# Designing a minibinder against inorganic pyrophosphatase

The target is an inorganic pyrophosphatase from the Terrabacteria group, an enzyme that splits pyrophosphate into phosphate.

Target sequence: MEKIYEAIIEIPMGTKNKYEIDKKNDRIKLDRVLYSPMTYPAEYGFLEFTLAEDNDPLDILVLASSKTFPGCVVDARVVGYLDMVDNGEPDQKIIGVVDSDPRFSHVNEIGDIQVHTRREIKHFFKTYKDLQQNKTVEVYDFHDKIDALELILECKKRYIDNKKK

The starting binder has 87 residues: GEEEEDEGDSEEGRKKRRRRRQIRREYRRQKDKLFDKFEEQFLAIMSNPSLSKKEKKEERRKIRQEYIEQLDEAYEKFEKKMEAVDA

Co-folded model of the target and the binder:
Amino acid sequence: MEKIYEAIIEIPMGTKNKYEIDKKNDRIKLDRVLYSPMTYPAEYGFLEFTLAEDNDPLDILVLASSKTFPGCVVDARVVGYLDMVDNGEPDQKIIGVVDSDPRFSHVNEIGDIQVHTRREIKHFFKTYKDLQQNKTVEVYDFHDKIDALELILECKKRYIDNKKK
Amino acid sequence: GEEEEDEGDSEEGRKKRRRRRQIRREYRRQKDKLFDKFEEQFLAIMSNPSLSKKEKKEERRKIRQEYIEQLDEAYEKFEKKMEAVDA
């Protein structure tokens, strides 16, 4: 129930710059900037050693009380995922909280996250690409912790299977 | 909020805190073992070429339900042990 995953942060909360870590030289590069004046409602990044169906690492949004920085490794306690589709492709977002932050000690399931916070997350993803041409995003519902753990296991298996090729 | 019990620095207070820490460690270990079993079962289902997509979904539902039940049982045992410390 308290499965902890290391998330690598690409976009600190309250910002809109996506950074990329070049593993060859450990430099931080600005990859892109949101077209929207909106900012990410939480820490945003990915889980290492995973492959989603789009061949990118599995994305994670980590609720935090203070922002971190690009490349920061955060111990995230997973509580669910957001089901969404970006241009016809699955684009699920794992939802977690900073495990060591006492302000989230009571959060063990999606339903423990404040209603308005959940609304803000859905609203952000519904609209953050509205200023981009030819982009369609469909945001569905949150799924529980066990669904998220299963999704993570699927993506870890896909990563291992792809590495064997 | 829930009121925290301050047992002070007495010998009995220290003994109770040590017992609670031990019980929490045992509970965490038990939860970790249950997840490891669930993970092993899940990966075995997903790797089984003899199962259709529908059959894999049904088998996953069965192991998920078993996992939830085992977690509930582990929590009930944990709660009873924690209550016994305060008795």

The site lies mainly on a helical stretch of the target, where nonpolar Ile146, Leu149, Leu153 and Ile160 mix with acidic Asp147, Glu150, Glu154 and Asp161 and basic Lys156 and Lys157. Met1 and Tyr5 adjoin it. The binder faces this surface with its second and third helices.

All structures and binding outcomes here are computed predictions, not laboratory measurements. Each step makes one or two substitutions in the incumbent, the best binder so far.

## Phe38 to Tyr

Phe38, on the binder's second helix, rests against target Glu150. Does Tyr here gain or lose affinity?

Prediction: It loses affinity, and the incumbent stays. Tyr38 hydrogen bonds to Glu150 and touches target Leu153, but the bond may not repay the cost of taking water away from the hydroxyl.

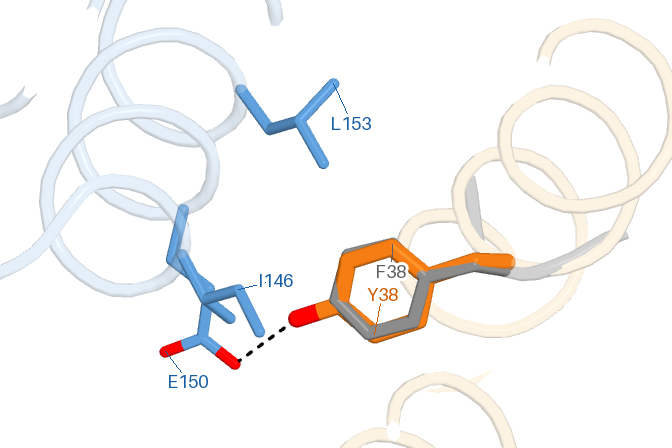
Phe38 to Tyr near Ile146, Glu150 and Leu153, with the old side chain gray, the new one orange and target residues blue. In every panel, a dashed line is a polar contact in that particular model; the description keeps to bonds found in a majority of the models.

## Lys31 to Asp

Binder Lys31, on the second helix, forms a salt bridge with target Glu2. Does reversing its charge affect binding?

Prediction: It doesn't appear to, so Lys31 remains. Asp31 lies against target Met1 instead, suggesting that the bridge contributes little.

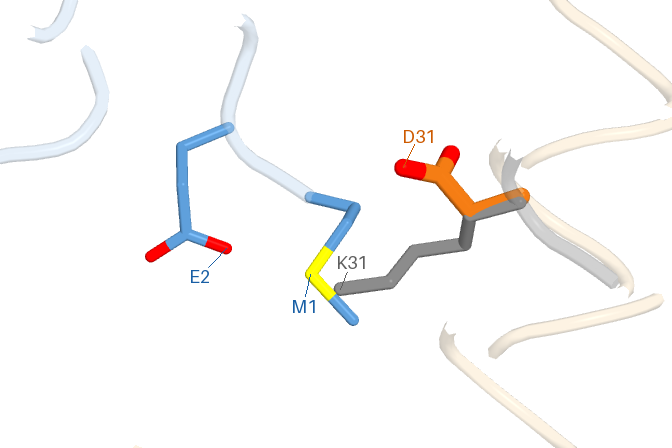
Lys31 to Asp beside target Met1 and Glu2.

## Phe42 to Trp and Gln70 to Glu

Binder Phe42, on the second helix, covers target Glu150, Leu153 and Glu154. Gln70, on the third, has no lasting contact. Does the binder hold more firmly with both substitutions?

Prediction: No, about as firmly as before, and neither is kept. Trp42 trades Glu150 for target Lys157, while Glu70 stays clear of the target. Binder Arg60 loses its bridges to Glu150 and Glu154, perhaps offsetting any benefit from the larger ring.

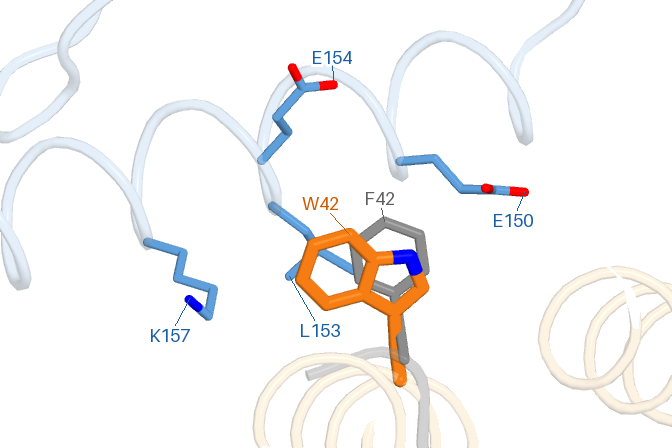
Phe42 to Trp among target Glu150, Leu153, Glu154 and Lys157.

## Leu43 to Phe and Ser47 to Asp

On the binder's second helix, Leu43 leans on target Lys157 and Ser47 only grazes it. Is the double variant a weaker or stronger partner?

Prediction: Stronger, it appears, and it becomes the incumbent. Phe43 lies against Lys157, and Asp47 forms a salt bridge with it, despite nearing the like charge of target Asp161. Binder Phe38 shifts from target Glu150 to Leu153. This step alone cannot divide the credit.

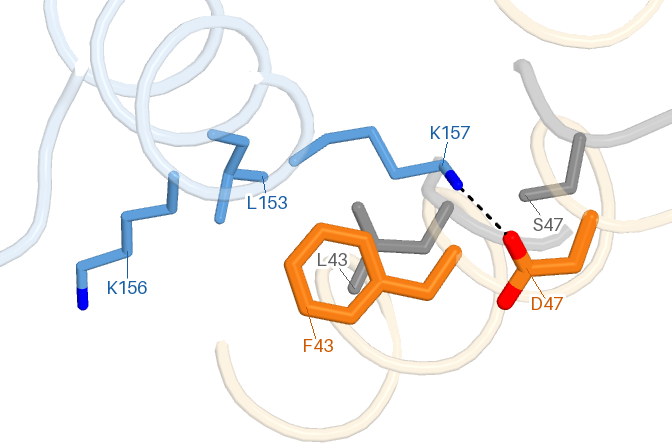
Leu43 to Phe and Ser47 to Asp, with target Leu153, Lys156 and Lys157.

## Asp47 to Trp

Binder Asp47 pairs with target Lys157 and sits close to Asp161. Is the Trp variant a stronger or weaker binder than the incumbent?

Prediction: Neither, about on par, so Asp47 stays. Trp47 contacts target Lys157 and Ile160 and hydrogen bonds to Asp161. These contacts and the relief of repulsion plausibly make up for the lost bridge.

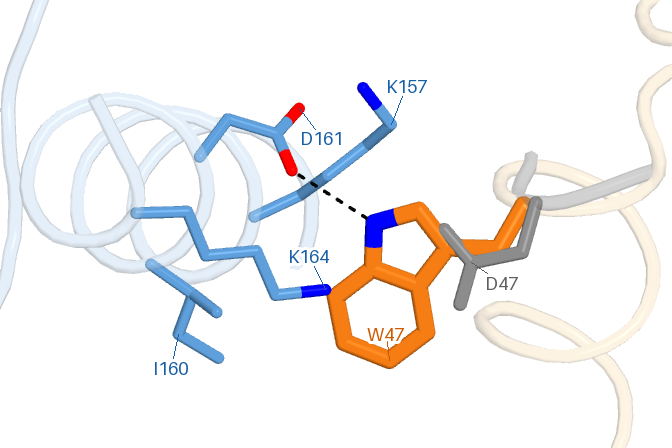
Asp47 to Trp near target Lys157, Ile160, Asp161 and Lys164.

## Phe43 to Leu

Binder Phe43 rests on target Lys157. If we restore Leu while keeping Asp47, should we expect improvement?

Prediction: No, expect a decline, so Phe43 stays. Leu43 hardly reaches Lys157, and binder Phe38 slips from target Leu153 back to Glu150. This isolates a benefit of Phe43, probably because its broad ring better covers the lysine's hydrocarbon stem.

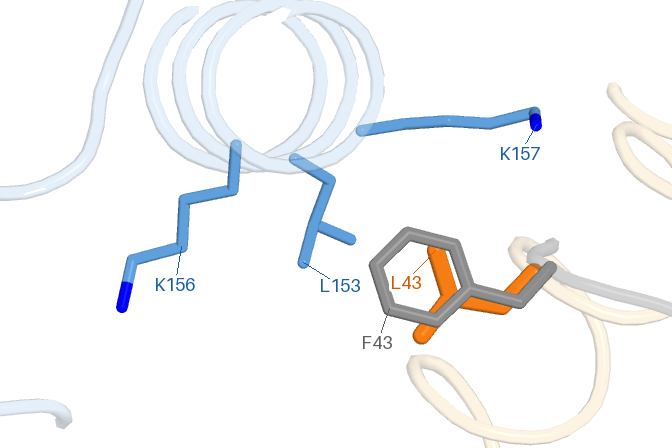
Phe43 to Leu beside target Leu153, Lys156 and Lys157.

## Arg64 to Pro

Arg64, on the binder's third helix, bridges to target Asp144, Asp147 and Glu150 and touches Ile146. Does Pro gain or lose affinity?

Prediction: It loses a great deal and is dropped. Pro64 keeps only the Ile146 contact, and binder Met46 and Arg60 lose contacts too. Proline removes a positive charge facing an acidic patch and, lacking a backbone NH, probably disturbs the helix.

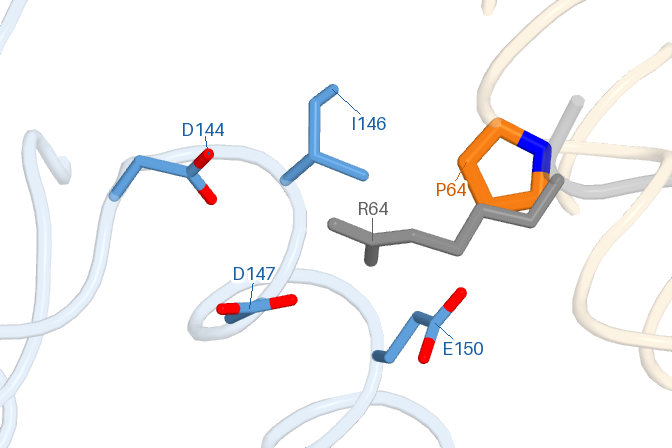
Arg64 to Pro opposite target Asp144, Ile146, Asp147 and Glu150.

## Phe35 to Val and Arg60 to Thr

Binder Phe35, on the second helix, touches target Lys3 and Leu149. Arg60, on the third, bridges to target Glu150 and Glu154. Does replacing both affect binding?

Prediction: It seems to: binding weakens sharply, and the incumbent stands. Val35 retains only Lys3, while Thr60 merely brushes Glu150. Lost nonpolar coverage and lost charge pairing could each contribute.

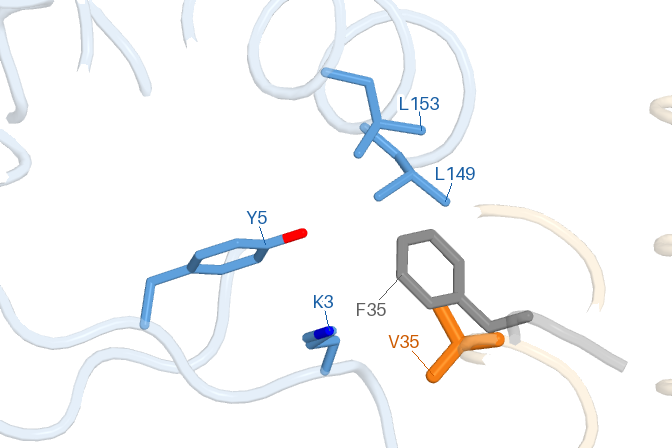
Phe35 to Val near target Lys3, Tyr5, Leu149 and Leu153.

## Phe35 to Ile and Phe42 to Ile

Binder Phe35 meets target Lys3 and Leu149, and Phe42 spans Glu150, Leu153 and Glu154. Does the binder hold more firmly with Ile at both positions?

Prediction: No, far less firmly, so both rings stay. Ile35 keeps the same partners, but Ile42 reaches only Leu153. Nonpolar character alone seems insufficient, though the loss cannot be assigned to one position.

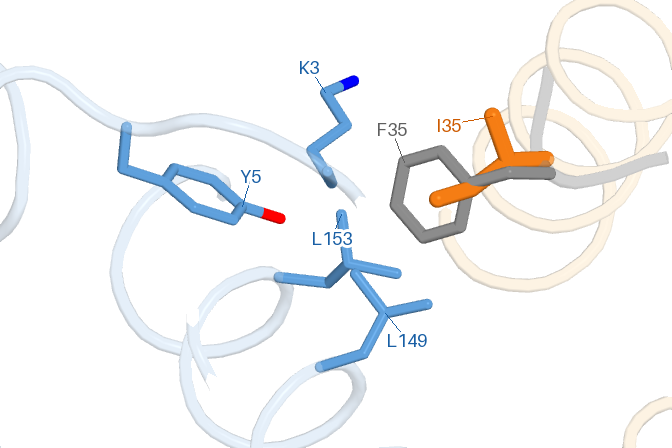
Phe35 to Ile near target Lys3, Tyr5, Leu149 and Leu153.

## Tyr67 to Thr

Tyr67, on the binder's third helix, sits against target Ile146. Is the Thr variant a weaker or stronger partner?

Prediction: Apparently neither, and Tyr67 remains. Thr67 still touches Ile146, so a large ring seems unnecessary here. Elsewhere, binder Asp32 gains hydrogen bonds to the backbone of target Met1 and Glu2, while Arg64 loses its bridge to target Asp144.

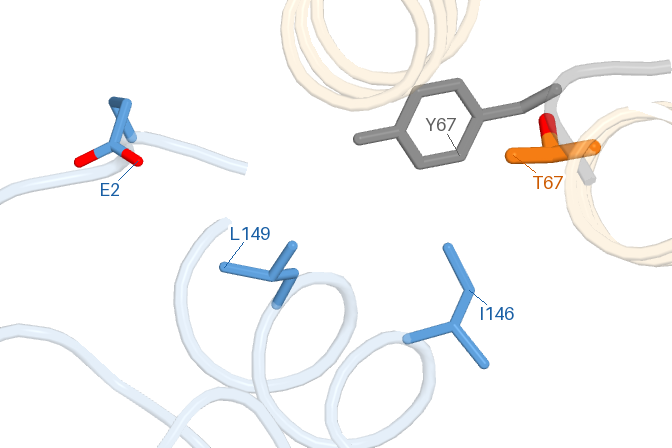
Tyr67 to Thr with target Glu2, Ile146 and Leu149.

## Arg64 to Lys

Binder Arg64 touches target Ile146 and pairs with Asp144, Asp147 and Glu150. Is the Lys variant stronger or weaker than the incumbent?

Prediction: Stronger, and it takes over as the incumbent. Lys64 keeps the Ile146 contact and the bridges to Asp147 and Glu150, but not Asp144. A flexible positive side chain appears to suit this patch, although the contacts do not explain why Lys outdoes Arg.

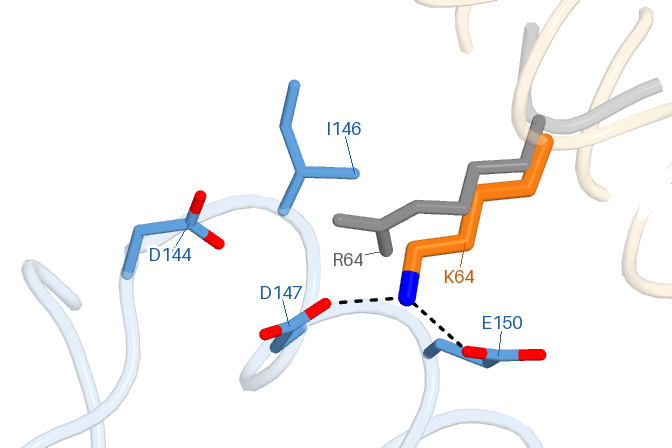
Arg64 to Lys opposite target Asp144, Ile146, Asp147 and Glu150.

## Arg28 to Leu and Phe38 to Ile

On the binder's second helix, Arg28 has no stable contact and Phe38 rests on target Leu153. Should we expect these substitutions to improve binding?

Prediction: No, expect a steep decline, and neither is kept. Leu28 skims target Met1, Ile38 meets Ile146, and the binder shifts position. Binder Phe35, Phe42 and Phe43 lose touch with target Leu153, Glu154 and Lys157, respectively. Losing the central ring may unseat the helix, but Leu28 could share responsibility.

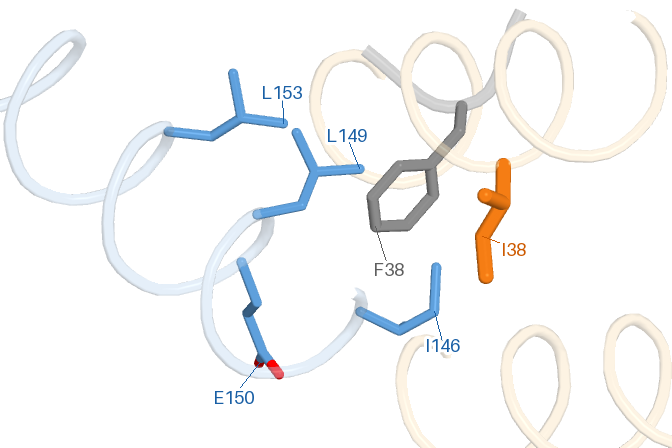
Phe38 to Ile among target Ile146, Leu149, Glu150 and Leu153.

## Lys31 to Asp

In the current incumbent, binder Lys31 lies against target Met1. Does Asp gain or lose affinity in this setting?

Prediction: Neither; affinity is conserved, and Lys31 stays. Asp31 touches Met1, hydrogen bonds to its backbone and bridges to target Lys3, while binder Phe35 loses target Leu153. This edge position seems to accept either charge.

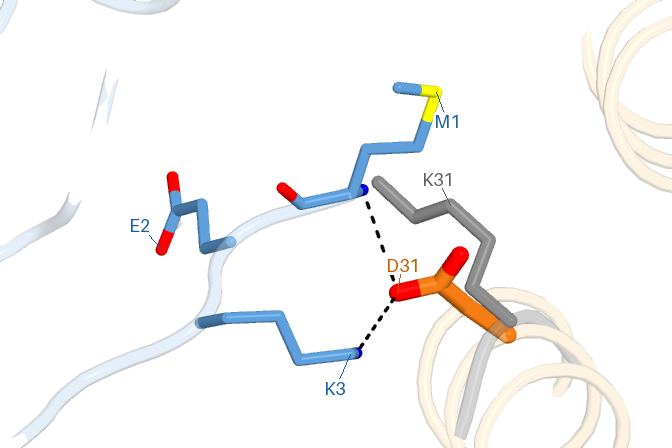
Lys31 to Asp beside target Met1, Glu2 and Lys3.

## Phe42 to Tyr and Met46 to Arg

On the binder's second helix, Phe42 contacts target Leu153 and Glu154, and Met46 contacts Lys157. Do these substitutions affect binding?

Prediction: They seem to: binding weakens greatly, and the incumbent stands. Tyr42 leaves Leu153 for Glu150 and hydrogen bonds to Glu154, with which Arg46 forms a salt bridge. Binder Arg60 loses its own bridge to Glu154, Asp47 loses Lys157, and Phe38 loses Leu153. The new polar groups may compete with existing partners at the expense of nonpolar packing.

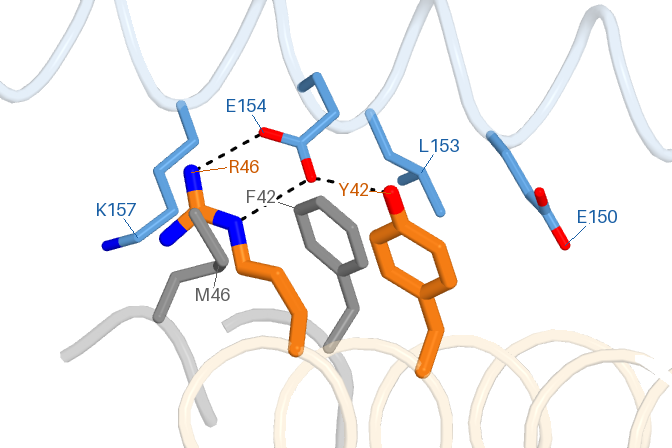
Phe42 to Tyr and Met46 to Arg, with target Glu150, Leu153, Glu154 and Lys157.

## Glu39 to Asp

Glu39, on the binder's second helix, lies against target Leu153. Does the binder hold more firmly with Asp?

Prediction: No, less firmly, so Glu39 stays. Asp39 scarcely reaches Leu153, and binder Phe35 loses that contact too. With the charge unchanged, the missing methylene is the likely cause.

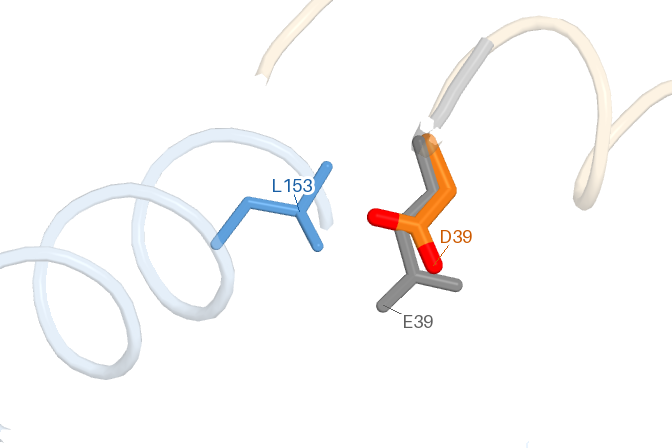
Glu39 to Asp beside target Leu153.

## Phe38 to Trp

Binder Phe38 rests on target Leu153. Is the Trp variant a weaker or stronger partner?

Prediction: Stronger, it appears, making it the new incumbent. Trp38 spans target Ile146, Leu149, Glu150 and Leu153. Binder Glu39 gains a bridge to target Lys156, and Phe43 reaches Ile160. The broad indole probably fills this nonpolar patch better than Phe, without the hydroxyl that Tyr brings.

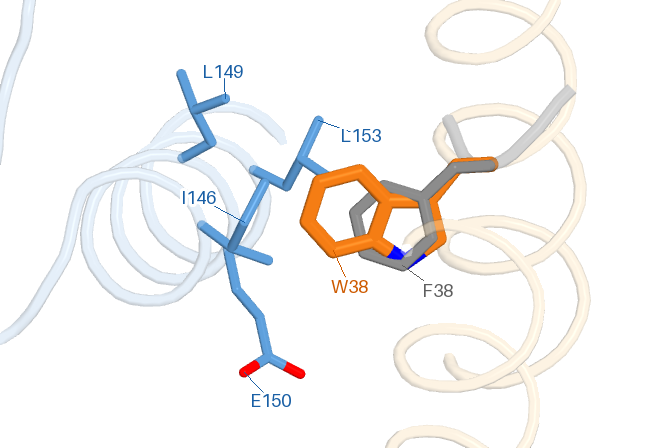
Phe38 to Trp among target Ile146, Leu149, Glu150 and Leu153.

## Phe35 to Val

Binder Phe35 now covers target Met1, Leu149 and Leu153. With only this position changed to Val, is the variant stronger or weaker than the incumbent?

Prediction: Weaker, so Phe35 stays. Val35 makes only glancing contact with Leu149. It seems too short to cover the patch, and a new bridge from binder Glu39 to target Lys3 does not compensate.

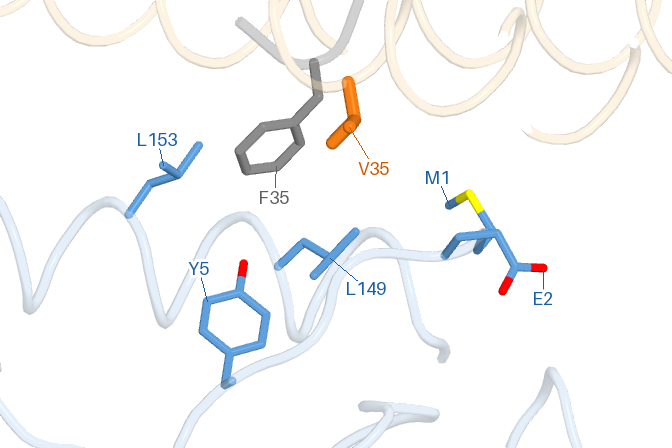
Phe35 to Val near target Met1, Glu2, Tyr5, Leu149 and Leu153.

## What the target wants from a binder

The best design carries Phe38 to Trp, Leu43 to Phe, Ser47 to Asp and Arg64 to Lys. It is predicted to bind far better than the starting design, with a confidently modelled interface.

Final sequence: GEEEEDEGDSEEGRKKRRRRRQIRREYRRQKDKLFDKWEEQFFAIMDNPSLSKKEKKEERRKIKQEYIEQLDEAYEKFEKKMEAVDA

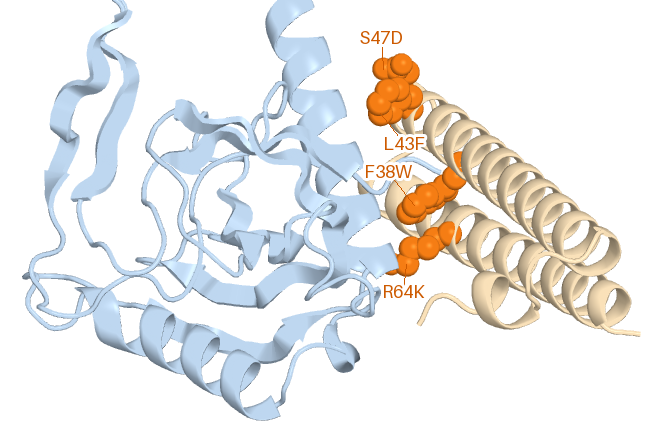
The final complex, with the target pale blue, the binder pale orange and side chains that differ from the start as orange spheres.

The predictions favor a row of aromatic side chains on the binder's second helix. Phe35 and Trp38 cover target Leu149 and Leu153, Phe42 continues toward Glu154, and Phe43 meets Lys157 and Ile160. Binder Glu39 appears to need its length to reach target Leu153.

They also favor positive charge on the third helix, where Arg60 and especially Lys64 face the target's Asp147, Glu150 and Glu154 patch. Support for Arg60, like that for Phe42 and Met46, comes from contacts and paired substitutions only. Binder positions 31, 47 and 67 tolerate the alternatives tried.

The predictions argue against shrinking the aromatic row, adding a hydroxyl at position 38, combining Tyr42 with Arg46, or placing proline at 64. Extra hydrogen bonds and salt bridges seem a poor exchange for close coverage of the target's nonpolar surface.